A helical protein surface that mixes aromatic and aliphatic side chains with charged ones poses a chemical problem: a binder must cover the greasy parts while leaving the polar groups access to water or a partner. Here the surface belongs to a TetR-family regulatory protein from Lachnospiraceae, and the binder is a nanobody.

Target sequence: MSGFTKEIIAKTFTELLDEKPMSKITVKDIVERCGVNRNTFYYHFKDIPDVVEFILKKKWDEILEHPQDRASILECMEEMADLVRNNRKVMFNVYRSVKKDTFLFYMNEISNYIIMEYFRKNADQFDLDEGEIRILIQYYKCLFMGFLMEWLDNNLKSDFGEEMRQASRLFEKHPELHAVLNRSE

Starting nanobody: EVQLLESGGGLVQPGGSLRLSCAASGRTVFLGAMGWFRQAPGKGREFVATIYIFSGITYYGDSVKGRFTISRDNSKNTAYLQMNSLRAEDTAVYYCAAMESGLFGHEHPEKYDYWGQGTQVTVSS

Residues are numbered sequentially along each chain, without an antibody numbering scheme. All structures and binding effects are computed estimates that experiments would have to confirm. Each candidate mutates the working design, the best nanobody so far, and is compared with it.

## Candidate 1

What follows from V to I at position 29 and F to Y at position 30, both in CDR1? The pair is predicted to be deleterious. I29 keeps valine's contacts, but Y30 loses the target's I133 and I137, and the binder's T28 loses its backbone hydrogen bond to target E130. A hydroxyl may suit this greasy patch poorly, though neither mutation is isolated.

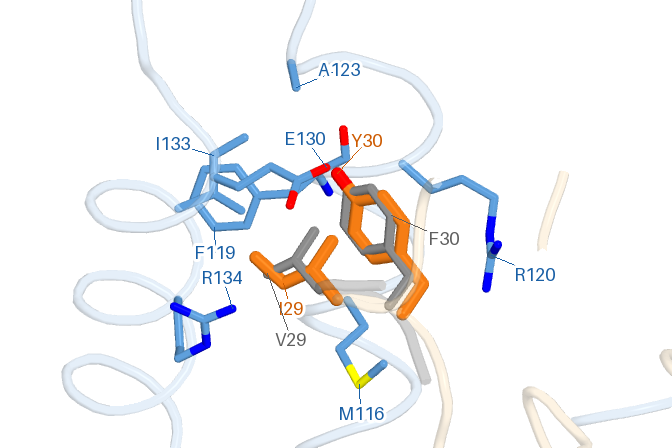
Positions 29 (V to I) and 30 (F to Y) near target M116, F119 and I133, with old side chains gray, new ones orange and target residues blue. Dashes in these pictures mark polar contacts in a single prediction; only those that persist from model to model count as bonds in the text.

## Candidate 2

How does the nanobody fare with R to T at position 27, V to I at 29, G to D at 32 and F to L at 54? It ranks far worse. Originally, R27 forms a salt bridge with target D124, and F54 rests against target N112 and M116. The mutant cannot be placed reliably, so the cause stays open.

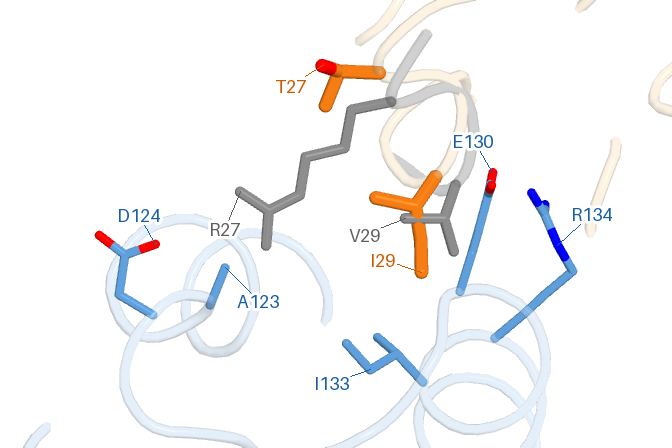
Positions 27 (R to T) and 29 (V to I), with target D124, E130 and I133.

## Candidate 3

Does G to L at position 32 matter alone? It is predicted to be neutral and is not kept. Glycine only grazes target M116, whereas leucine lies against both M116 and Y113. However, the binder's S101 loses target W60 and Y113, so the changes may cancel.

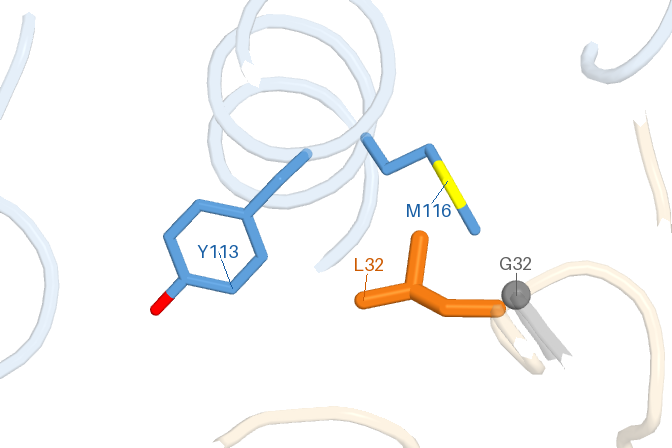
G to L at position 32, with target Y113 and M116.

## Candidate 4

What about F to I at position 30, F to M at 54, S to A at 101 and L to Q at 103? The predicted loss is large, and no dependable complex emerges. F30 and L103 normally cover separate hydrophobic patches on the target. Disturbing both could be costly, but no single mutation can be blamed.

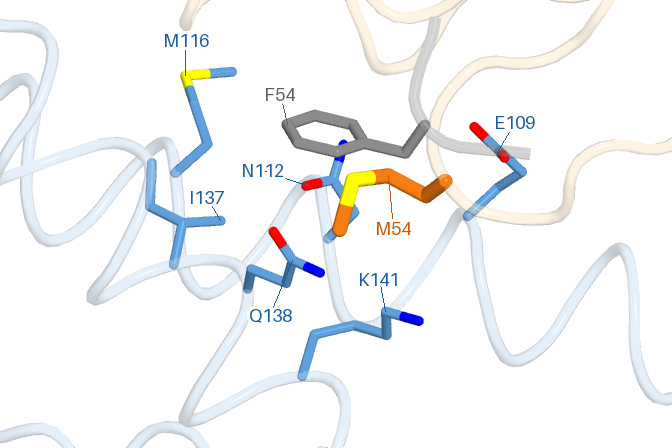
F to M at position 54, with target N112, M116 and K141.

## Candidate 5

In CDR3, what comes of L to P at position 103 and F to S at 104? Together they are predicted to diminish binding sharply, leaving the binding geometry uncertain. Both original residues contact target W60 and Y106, and L103 also makes a backbone hydrogen bond with W60. Proline constrains the backbone and serine removes a ring, either of which might undo this packing.

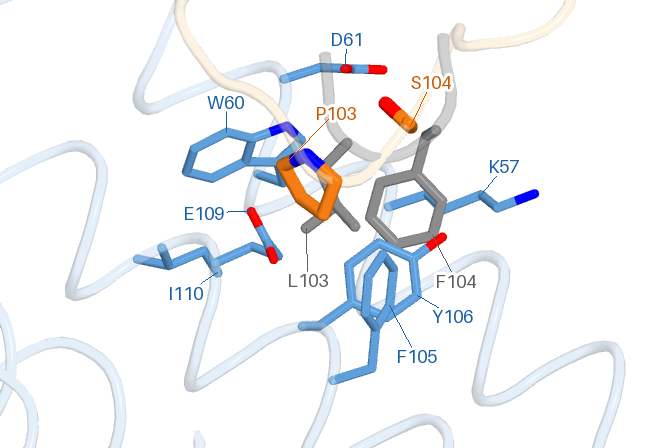
Positions 103 (L to P) and 104 (F to S), with target W60 and Y106.

## Candidate 6

What does F to S at position 30 do alone? It is predicted to be severely damaging. Phenylalanine nestles among target M116, F119, R120, I133 and I137. The mutant has no trustworthy placement, but a small polar serine presumably cannot fill that largely hydrophobic space.

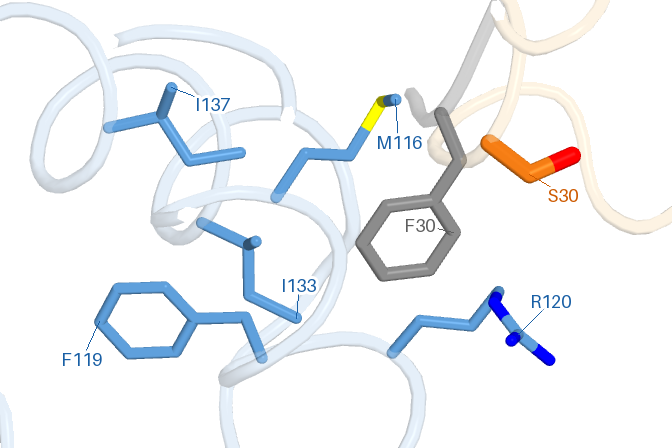
F to S at position 30, with target M116, F119, I133 and I137.

## Candidate 7

How does G to L at position 26 compare? It ranks far worse, with no reliable bound structure. This CDR1 glycine merely brushes target E130, so contacts do not explain the result. The loop may need glycine's backbone freedom.

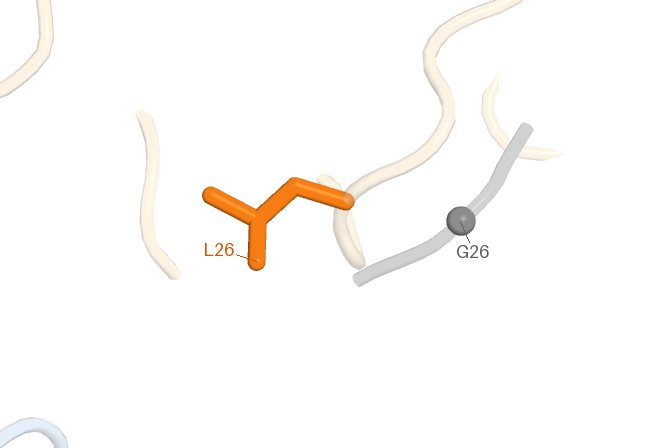
G to L at position 26, with no target residue close enough to draw.

## Candidate 8

What happens with G to L at position 32, F to N at 54, I to V at 57 and S to E at 101? The set is predicted to be beneficial, and all four enter the working design.

In CDR2, N54 gives up phenylalanine's contact with target M116 and hydrogen-bonds to target N108 and K141, while neighboring S55 gains hydrogen bonds to target E109. V57 still touches target F105, and L32 again meets target Y113 and M116. E101 trades serine's packing for a backbone hydrogen bond to target Y113, while L103 loses its bond to target W60. Since L32 alone is neutral, the CDR2 polar network is a plausible contributor, though it is not isolated.

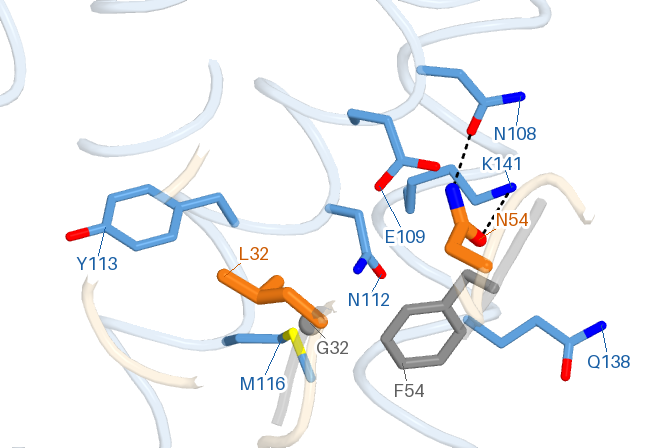
Positions 54 (F to N) and 32 (G to L), with target N108, Y113, M116 and K141.

## Candidate 9

Where does N to S at position 54 lead? It is predicted to boost binding and is carried forward. Serine keeps the hydrogen bond to target N108 and the contact with N112, but loses the bond to K141. The contacts offer no clear explanation; perhaps the shorter side chain fits with less strain.

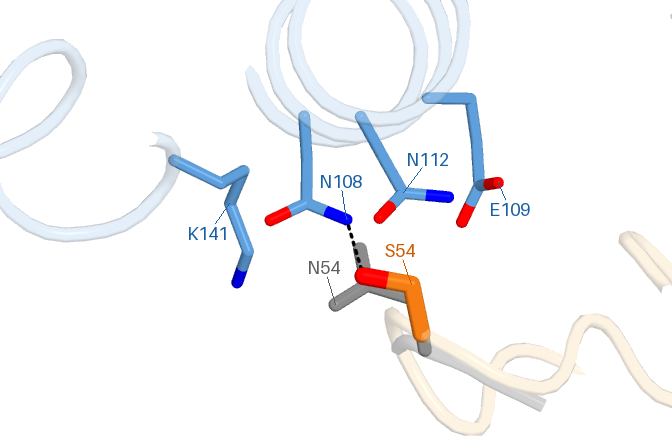
N to S at position 54, with target N108, N112 and K141.

## Candidate 10

What results from G to L at position 26, L to F at 32, S to Y at 54 and L to M at 103? The combination ranks far worse. F32 keeps leucine's partners, but Y54 loses the hydrogen bond to target N108 and reaches M116, R134 and I137, while the binder's F30 loses I137. M103 exchanges target E109 for L64. Tyrosine may crowd F30, although L26, still hardly touching the target, is already unfavorable alone.

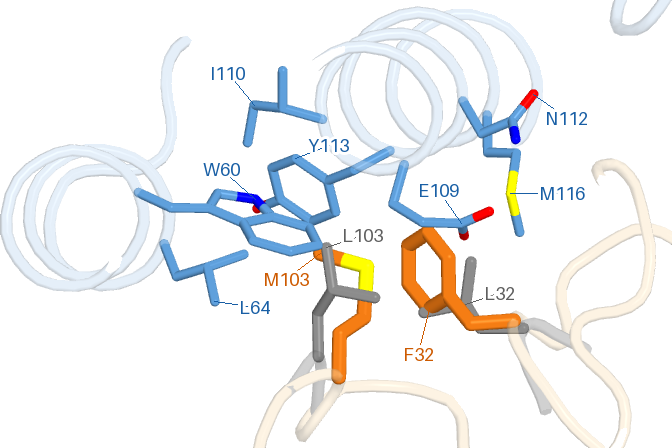
Positions 103 (L to M) and 32 (L to F), with target L64, Y113 and M116.

## Candidate 11

What is the effect of Y to L at position 52? It is predicted to be strongly deleterious. Tyrosine lies against target F105 and E109, while leucine reaches only F105. The binder's Y59 and F104 also lose target F105, and S54 loses its hydrogen bond, suggesting that the tyrosine organizes the surrounding interface.

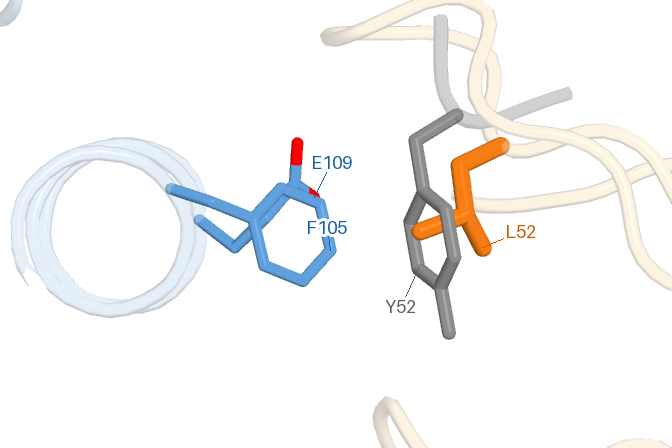
Y to L at position 52, with target F105 and E109.

## Candidate 12

How does S to F at position 55 fare? It brings a predicted loss. The ring touches target L104, F105 and N108, but both of serine's hydrogen bonds to target E109 disappear. The added packing apparently does not repay leaving that glutamate without its partner.

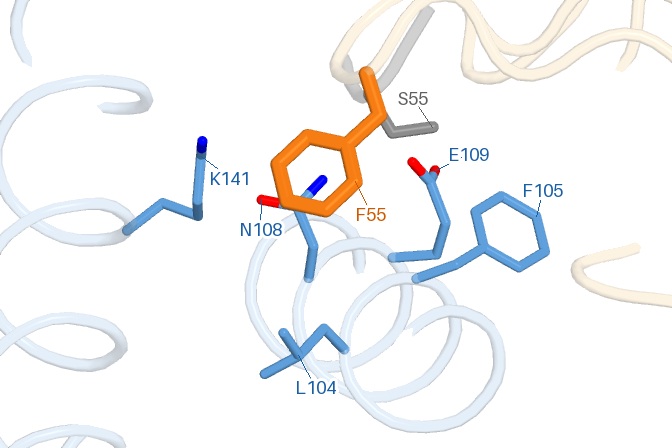
S to F at position 55, with target L104, F105, N108 and E109.

## Candidate 13

What do E to R at position 100 and G to Y at 105 do together? They are predicted to be advantageous, and both join the working design. R100 forfeits glutamate's salt bridge to target R120 and only skims target Y113. Where glycine had no steady contact, Y105 leans on target D61 and hydrogen-bonds to it, and adjacent F104 gains target K57. The contacts point toward tyrosine as the contributor, but neither mutation is tested alone.

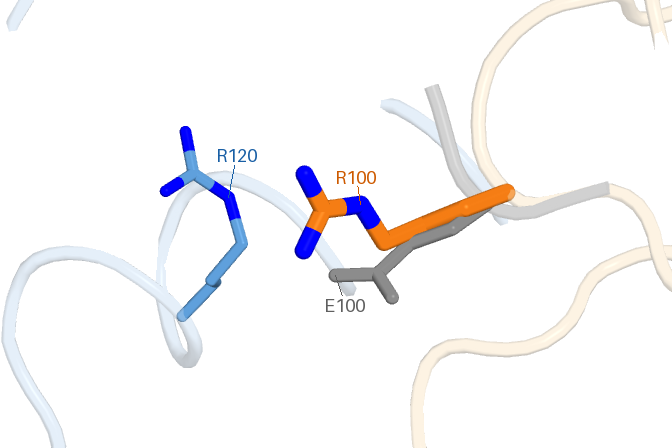
E to R at position 100, with target R120.

## Candidate 14

What follows from F to P at position 104? It is predicted to diminish binding. Proline retains target K57, W60 and Y106 but loses F105, E109 and I110, probably because its small ring cannot span the patch. The binder's R100 gains a salt bridge to target E117 but also approaches the like-charged R120.

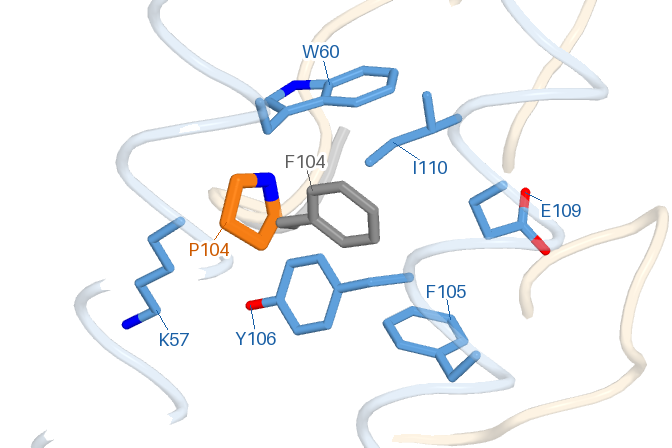
F to P at position 104, with target W60, F105, Y106 and I110.

## Candidate 15

How does L to E at position 32 compare? It ranks worse. Packing against target Y113 and M116 vanishes, and the new carboxylate sits near target E109. The binder's F104 also loses target F105, E109 and I110. Since glycine and leucine rank alike in the starting design, charge repulsion seems a likelier cause than lost bulk alone.

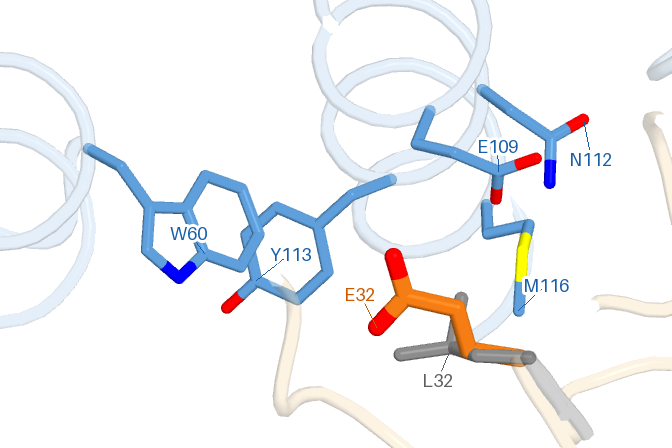
L to E at position 32, with target E109, Y113 and M116.

## What the predictions favor

The best design is candidate 13, which ranks far better than the start. It carries G to L at position 32, F to S at 54, I to V at 57, E to R at 100, S to E at 101 and G to Y at 105.

Its sequence: EVQLLESGGGLVQPGGSLRLSCAASGRTVFLLAMGWFRQAPGKGREFVATIYISSGVTYYGDSVKGRFTISRDNSKNTAYLQMNSLRAEDTAVYYCAAMREGLFYHEHPEKYDYWGQGTQVTVSS

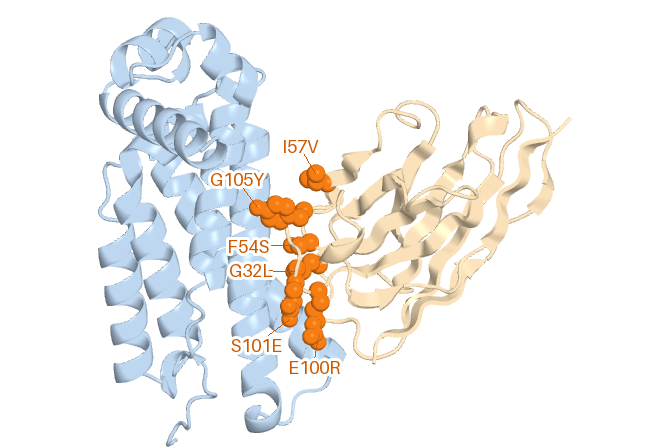
The whole final complex, with the target pale blue, the binder pale orange and side chains that differ from the start as orange spheres.

The predictions favor aromatic anchors in all three loops: F30 among target M116, F119, I133 and I137; Y52 against target F105 and E109; and F104, beside L103, across the target's W60 and Y106 patch. Alongside these they favor small polar residues at binder positions 54 and 55, hydrogen-bonding to target N108 and E109. Leucine suits position 32, and tyrosine at 105 can reach target D61, though its support comes only from a paired mutation.

They argue against shrinking the anchors, placing bulky rings at position 55 and possibly 54, introducing negative charge at 32, or replacing G26 with leucine.